Nanobody variants against an LprI-like domain protein

The target was the lysozyme inhibitor LprI-like N-terminal domain-containing protein from Sphingomonadales.

Target sequence: MILLTLLLVGLQAPDCTNPITQSDMTRCEVVRFEAADRDMNRQWKLTLAAERTADRSPSGDGRPGYADQLLKAQRAWLAYRDEHCRSDGYRMRGGSAEPMLIAGCRAELTGQRTKQLAALAEDH

Starting nanobody, numbered sequentially along the chain: EVQLVESGGGLVQPGRSLTLSCAASGFTFDIPWMGWYRQAPGKQRELVAAIIGVSPEYADSVKGRFTISRDNAKNSIYLQMNSLRPEDTALYYCAAFDFSLRTLYWGQGTQVTVSS

A model of the two together, with the target as the first chain:
């Protein structure tokens, strides 16, 4: 009982329902982004596998396959996400809240991308 | 609806003091991020000071001269501006961030003019 209590205290995440410092608010947005990133990477593997399966049926038109085109799209999307979110952070440019806006923006866009990737996997 | 109402701006001589006030209404949380930004003619809007909880933050250009404070009972923040300089002349905006809605709110601004 006592050892479990000490382990729970040592593993507790910050309270993200009512953060009271800028540092905690920023940390909560970073944690939210990291969770969204893990979810997207999980979905990426499923979606990429579905697109590779679709590539087993040749089109004959000489254009990139489904998986190759998806990889190009994902790389472009990653660049867009990070640059757009830097631009969004400029709403609080020069203050300690700027990193919080950047992280929150990255979390939101990453969650939206996961839904897009899931929809592509389901269309097969 | 969230509203931010600034007051306390005016025309003052260099070296004098002013206190800006910002009253917030319509928030559903107890301790929002609040702060002051300013925009001089022909310049970009810049951070002056911010406070969340009890932790203030200041732009380098105002450290030691300006003090931000908060009165949670009145849902208000204040900016005490001492040793005012002509370069402090700007439209001063109150800002607040609702963490749960991820929304940044702005007041309409109060003019501070520092001139002889």
């Amino acid at each position: 009982m006592i050892l479990l209590t000490l382990l729970l205290v040592g593993l507790q995440a910050p309270d993200c329902t009512n953060p009271i410092t800028q540092s905690d608010m920023t940390r909560c947005e970073v944690v939210r982004f990291e969770a969204a990133d893990r979810d997207m990477n999980r979905q990426w593997k499923l979606t990429l596998a579905a697109e590779r399966t679709a590539d087993r049926s040749p089109s004959g038109d000489g254009r990139p396959g489904y998986a190759d085109q998806l990889l190009k799209a994902q790389r472009a999307w990653l660049a867009y996400r990070d640059e757009h979110c830097r631009s969004d952070g400029y709403r609080m440019r020069g203050g300690s809240a700027e990193p919080m806006l950047i992280a929150g923006c990255r979390a939101e866009l990453t969650g939206q991308r996961t839904k897009q990737l899931a929809a592509l996997a389901e269309d097969h | 609806e969230v509203q931010l109402v600034e007051s306390g701006g005016g025309l003052v001589q260099p070296g004098r003091s002013l206190t800006l006030s910002c009253a917030a209404s319509g928030f559903t949380f107890d301790i929002p991020w609040m702060g002051w930004y300013r925009q001089a003619p022909g310049k970009q809007r810049e951070l002056v000071a911010a406070i969340i909880g009890v932790s203030p933050e200041y732009a380098d250009s105002v450290k030691g001269r300006f003090t931000i404070s908060r009165d949670n009972a009145k849902n208000s923040i204040y900016l005490q501006m001492n040793s005012l300089r002509p370069e402090d002349t700007a439209l001063y905006y109150c800002a607040a961030f609702d963490f749960s809605l991820r929304t940044l709110y702005w007041g309409q601004g109060t003019q501070v003019t520092v001139s002889s």

All structures and outcomes here came from computational predictions scored at the interface, not from measurements.

The first design made the change E57N in the binder's CDR2, trading a negative charge for a shorter, neutral amide. The starting nanobody, which served as the working design, could not be placed reliably on the target, so the contacts of Glu57 and its other residues were unknown. The variant scored below it, and its own placement was too uncertain to show why.

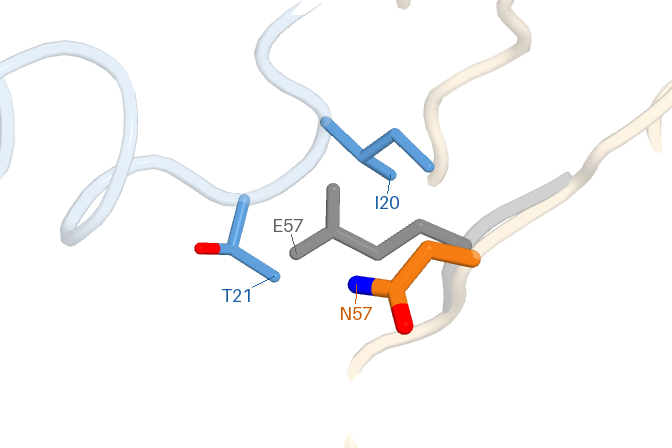
E57N near target Ile20 and Thr21, with the old binder laid onto the new pose, the old side chain gray, the new one orange and target residues blue. Here and below, any dashes link polar atoms that lie close in one sampled model; the discussion ignores those that don't recur across predictions.

E57H replaced the same glutamate with histidine, whose ring can donate or accept hydrogen bonds. This design was inferior to the working design by the score. No partners could be assigned to His57, and glutamate stayed.

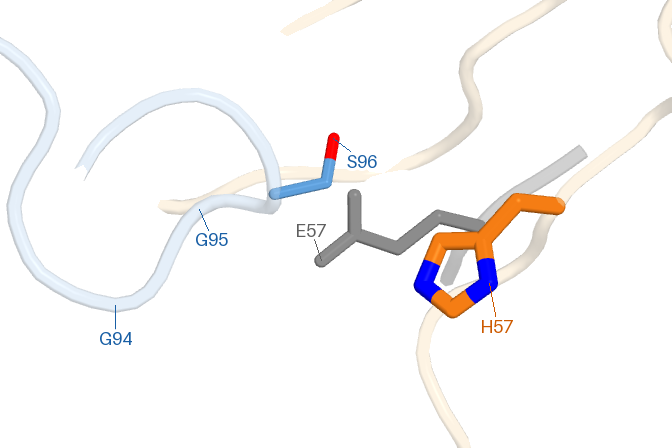
E57H beside target Gly94, Gly95 and Ser96.

In CDR3, R102T exchanged the long, positively charged Arg102 for a small, neutral threonine. It scored below the working design. The prediction gave no dependable pose from which to judge whether charge or reach mattered.

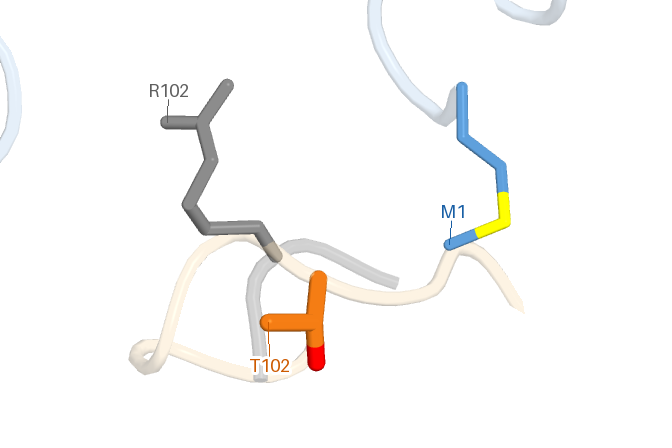
R102T with target Met1, the old binder overlaid on the new pose.

The next design paired R102T with I52W, which put a bulky indole in place of the branched Ile52 of CDR2. By the score, the pair was inferior to the working design. Neither new residue had trustworthy contacts, leaving the tryptophan's share unclear.

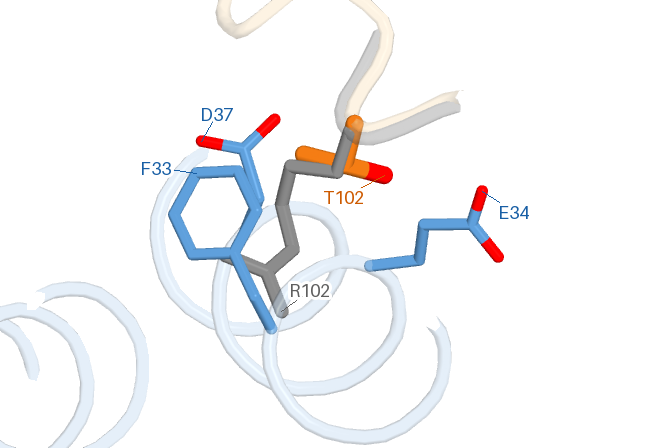
R102T from this pair with target Phe33, Glu34 and Asp37, the old binder overlaid on the new pose.

Another design combined R102T with I31Q, turning the hydrophobic Ile31 of CDR1 into a polar glutamine. It scored below the working design. Its placement remained unresolved, and since R102T had also lowered the score alone, Gln31 could not be singled out.

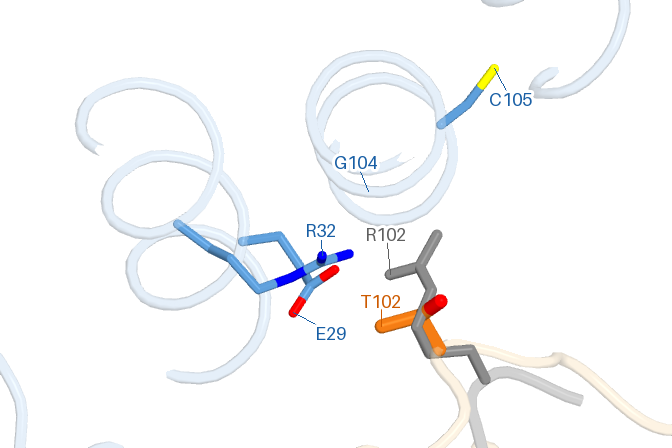
R102T from this combination with target Glu29, Arg32, Gly104 and Cys105.

E57D kept the negative charge of the binder's Glu57 while shortening the side chain by one carbon. The result was inferior to the working design by the score. There was no reliable pose to inspect, but the outcome suggested that charge alone could not stand in for glutamate.

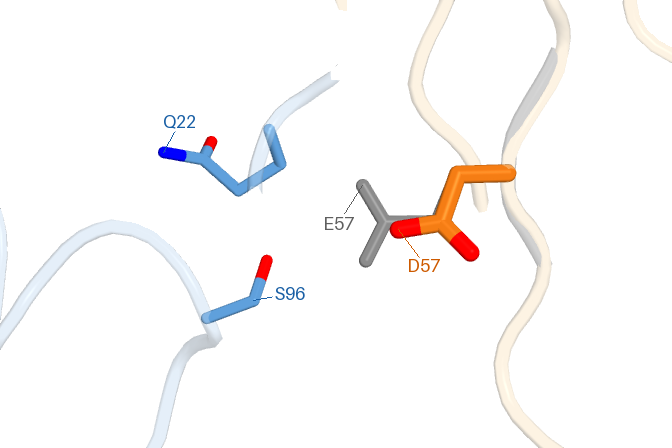
E57D with target Gln22 and Ser96, the old binder overlaid on the new pose.

I52L preserved the size and hydrophobic character of the binder's Ile52 but moved its branch farther from the backbone. This design scored below the working design. The position of Leu52 on the target was uncertain, so contacts offered no explanation.

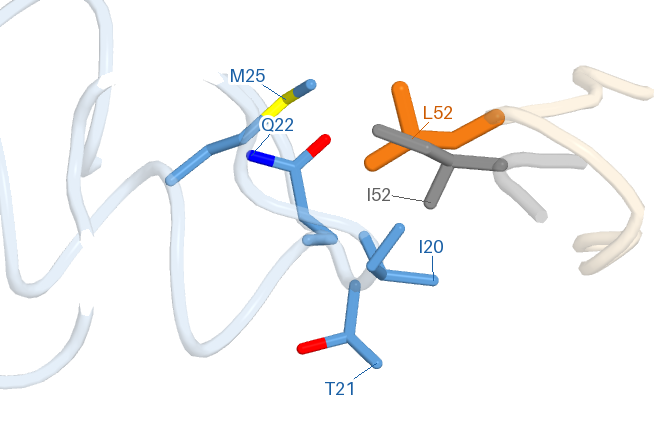
I52L beside target Ile20, Thr21, Gln22 and Met25.

With R102Y, the binder's Arg102 became a tyrosine, still large and able to form hydrogen bonds, but aromatic and uncharged. The score put it below the working design. Tyr102 had no dependable contacts, and arginine was retained.

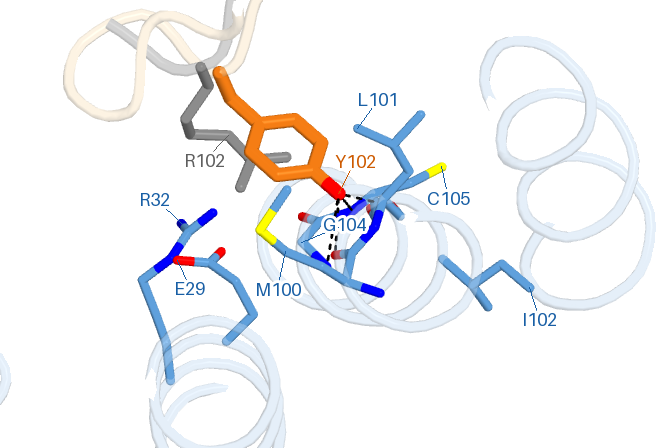
R102Y with target residues including Glu29, Arg32, Met100 and Leu101.

G53W and L104E came together, adding a large ring at the flexible Gly53 of CDR2 and a negative charge at the hydrophobic Leu104 of CDR3. The design was inferior to the working design by the score. No credible pose emerged, and either change could have been responsible.

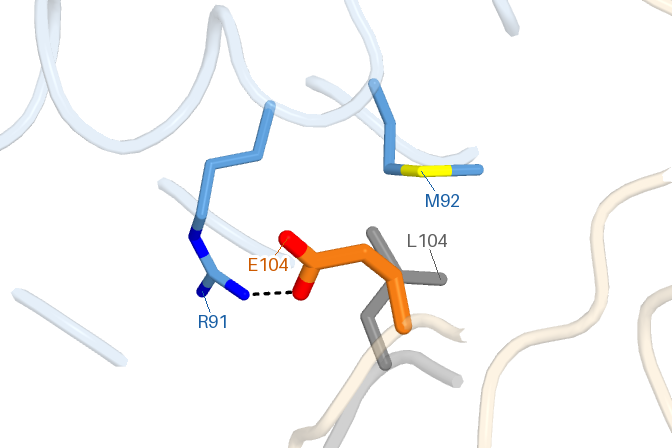
L104E beside target Arg91 and Met92.

At the same binder positions, G53S and L104F introduced a small hydroxyl side chain and an aromatic ring. This pair scored below the working design. Its pose was also unsettled, and the two effects could not be separated.

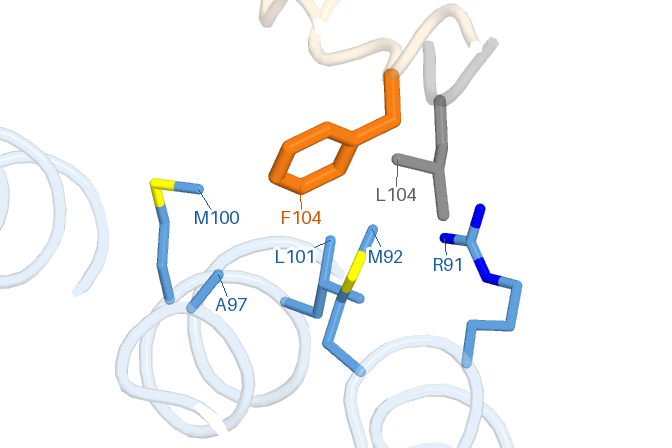
L104F with target Arg91, Met92, Ala97, Met100 and Leu101.

I52V trimmed one carbon from the binder's Ile52, whose contacts were unknown, while keeping its branch next to the backbone. The design scored far above the starting nanobody and became the working design. It had a credible pose, with Val52 resting against target Thr21, Gln22 and Met25, where a loop meets a helix. Since leucine had lowered the score, a plausible reading was that this spot suited a compact hydrophobic group that let the surrounding surfaces fit together.

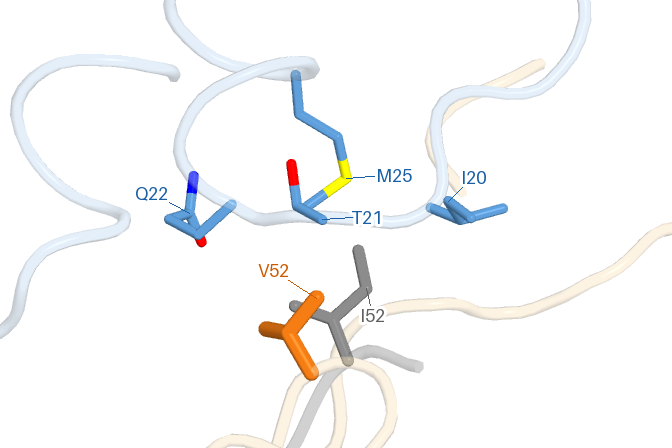
I52V beside target Ile20, Thr21, Gln22 and Met25.

On this new background, R102N put a short amide in place of the binder's Arg102. The arginine had formed a salt bridge with target Glu29 and lain against target Arg32, despite their like charges. The design was far inferior by the score and could no longer be placed reliably. Losing the salt bridge probably cost more than any relief from repulsion could repay.

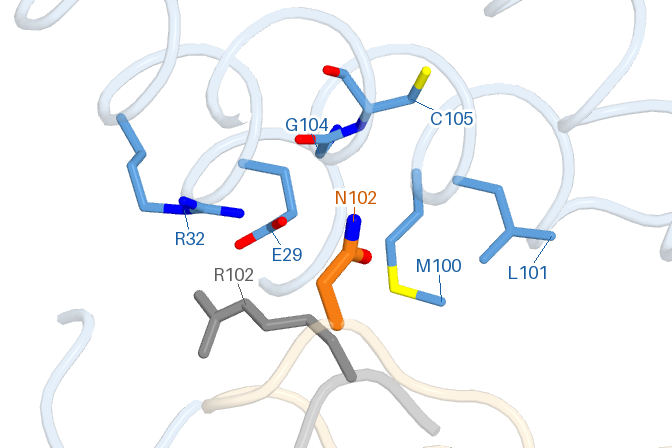
R102N with target residues including Glu29, Arg32, Met100 and Leu101.

E57L put a hydrophobic side chain at the binder's Glu57, which in the working design made hydrogen bonds with target Ser96, including to its backbone. The variant scored far below the working design and had no dependable pose. Leucine's side chain cannot form hydrogen bonds, which was the likely problem. The earlier results with asparagine, histidine and aspartate suggested that glutamate's particular reach and geometry mattered as well as its polarity.

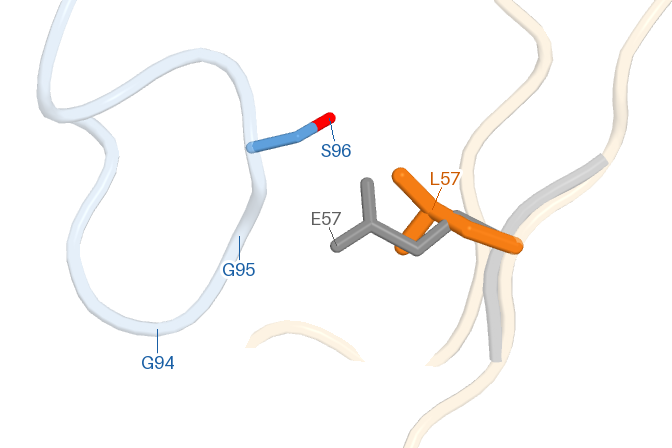
E57L with target Gly94, Gly95 and Ser96, the variant overlaid on the earlier design's pose.

V52Y introduced a phenol ring where the binder's Val52 touched target Thr21, Gln22 and Met25. By the score, it was far inferior to the working design. The placement became uncertain, so no clash could be confirmed, but crowding would fit with valine also outscoring isoleucine and leucine.

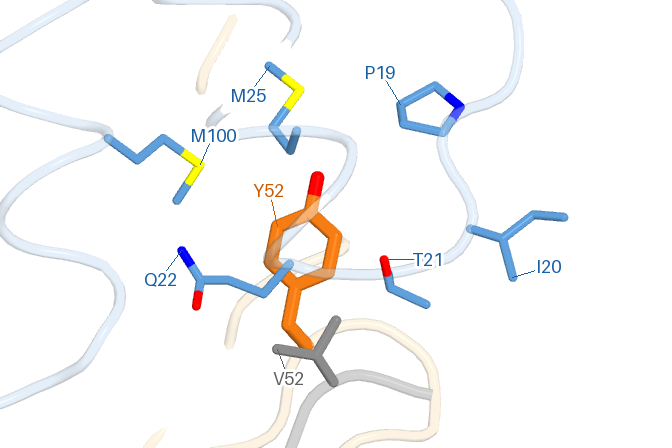
V52Y with target residues including Thr21, Gln22 and Met25.

R102W offered a broad aromatic surface in place of the binder arginine that paired with target Glu29 and leaned on target Arg32. It scored far below the working design, and no reliable pose remained. Bulk apparently could not replace a long, positive side chain, consistent with the results for threonine, tyrosine and asparagine.

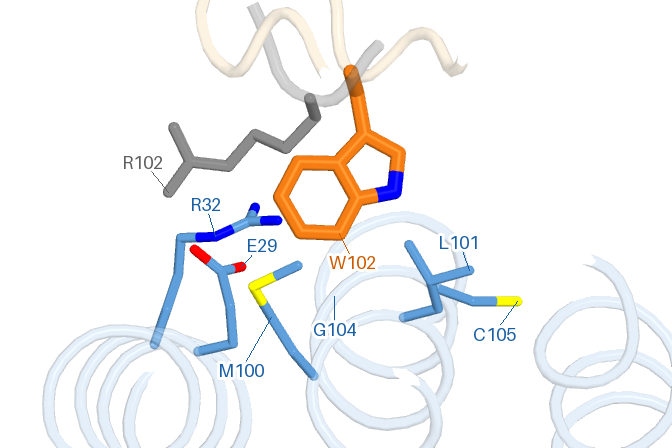
R102W with target residues including Glu29, Arg32, Gly104 and Cys105.

The next design combined V52I with F99L. The binder's Val52 had touched target Thr21, Gln22 and Met25, while Phe99 in CDR3 lay against target Pro19, Met25, Glu29 and Met100. The pair was far inferior to the working design by the score. Ile52 kept Thr21 and Gln22, Leu99 kept only Pro19, and the binder's Trp33 gained a hydrogen bond to target Gln22. Leucine seemed unable to span the patch that the ring had covered, but its cost was uncertain, because restoring isoleucine undid a large gain in itself.

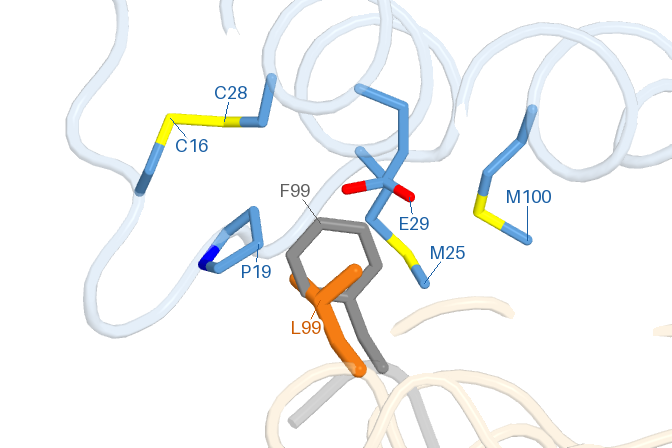
F99L with target Cys16, Pro19, Met25, Cys28, Glu29 and Met100.

In CDR1, P32V replaced the binder's Pro32, which had rested on target Met25. This design was superior by the score and became the working design. Val32 lay against target Ile20 instead. Removing proline's backbone constraint may have let the loop adjust and bring these branched hydrophobic side chains together.

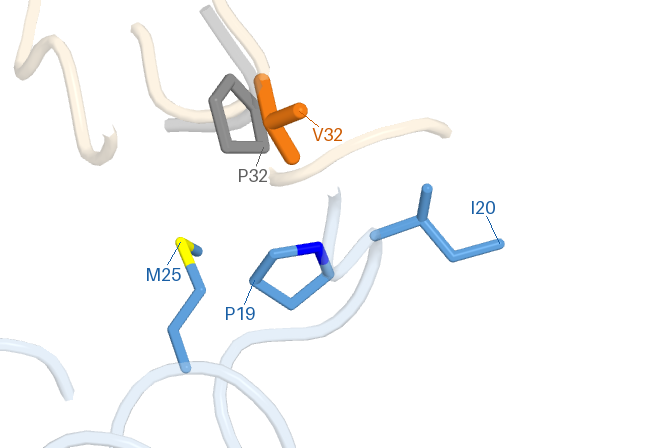
P32V beside target Pro19, Ile20 and Met25.

V54G and F97Y were made together. The binder's Val54, in CDR2, had no consistent target contact, whereas its Phe97, in CDR3, sat against target Met92, Met100 and Leu101. The design scored above the working design, and both changes were kept. Gly54 likewise lacked a steady partner, and Tyr97 covered the same hydrophobic patch, so the contacts did not explain the gain. Greater loop freedom or the added hydroxyl might have helped, but neither change was tested alone.

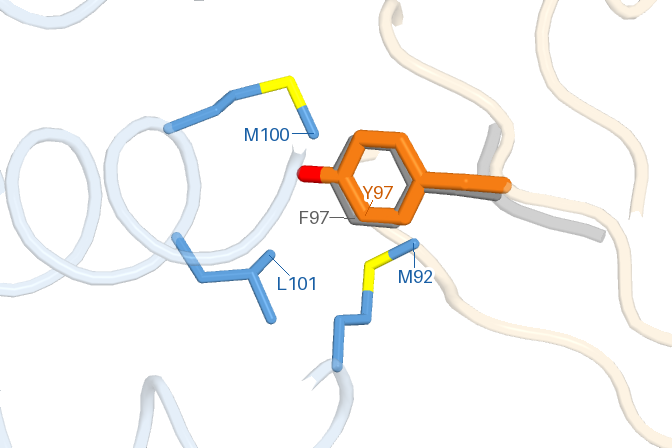
F97Y beside target Met92, Met100 and Leu101.

That design was the best overall, carrying P32V, I52V, V54G and F97Y. It scored far above the starting nanobody, and its interface was predicted with moderate confidence.

Final sequence: EVQLVESGGGLVQPGRSLTLSCAASGFTFDIVWMGWYRQAPGKQRELVAAIVGGSPEYADSVKGRFTISRDNAKNSIYLQMNSLRPEDTALYYCAAYDFSLRTLYWGQGTQVTVSS

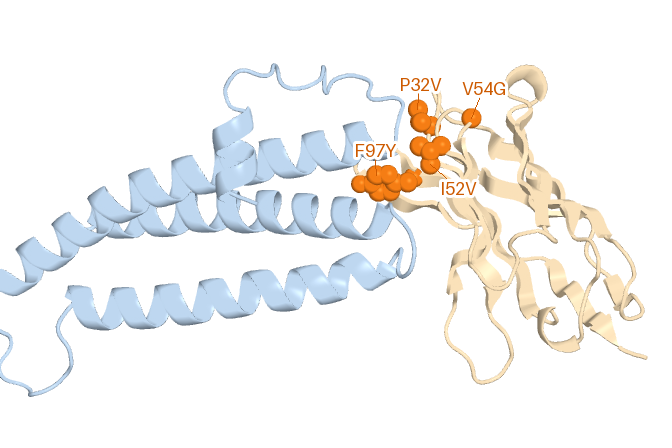
The whole final complex, with the target pale blue, the binder pale orange and the side chains that differ from the start as orange spheres.

Taken together, the predictions favored compact hydrophobic residues facing the target's Ile20 to Gln22 stretch. Valine at binder position 52 gave the clearest gain, and valine at position 32 added to it. Aromatic residues covered the methionine-rich surface, with binder Phe99 on target Pro19, Met25, Glu29 and Met100, and binder Tyr97 on target Met92, Met100 and Leu101. The binder's Trp33, Tyr37 and Leu104 also gathered around target Met92, although the individual worth of these packing contacts was not isolated.

Among polar contacts, the predictions favored glutamate at binder position 57, hydrogen bonding to target Ser96, and arginine at position 102, pairing with target Glu29 even with target Arg32 close by. A hydrogen bond from the binder's framework Gln44 to target Arg93 was also modelled but never probed. For predicted binding, the things to avoid were side chains larger than valine at position 52, shorter or uncharged replacements for Glu57, neutral residues at position 102 and, less certainly, loss of the aromatic ring at position 99.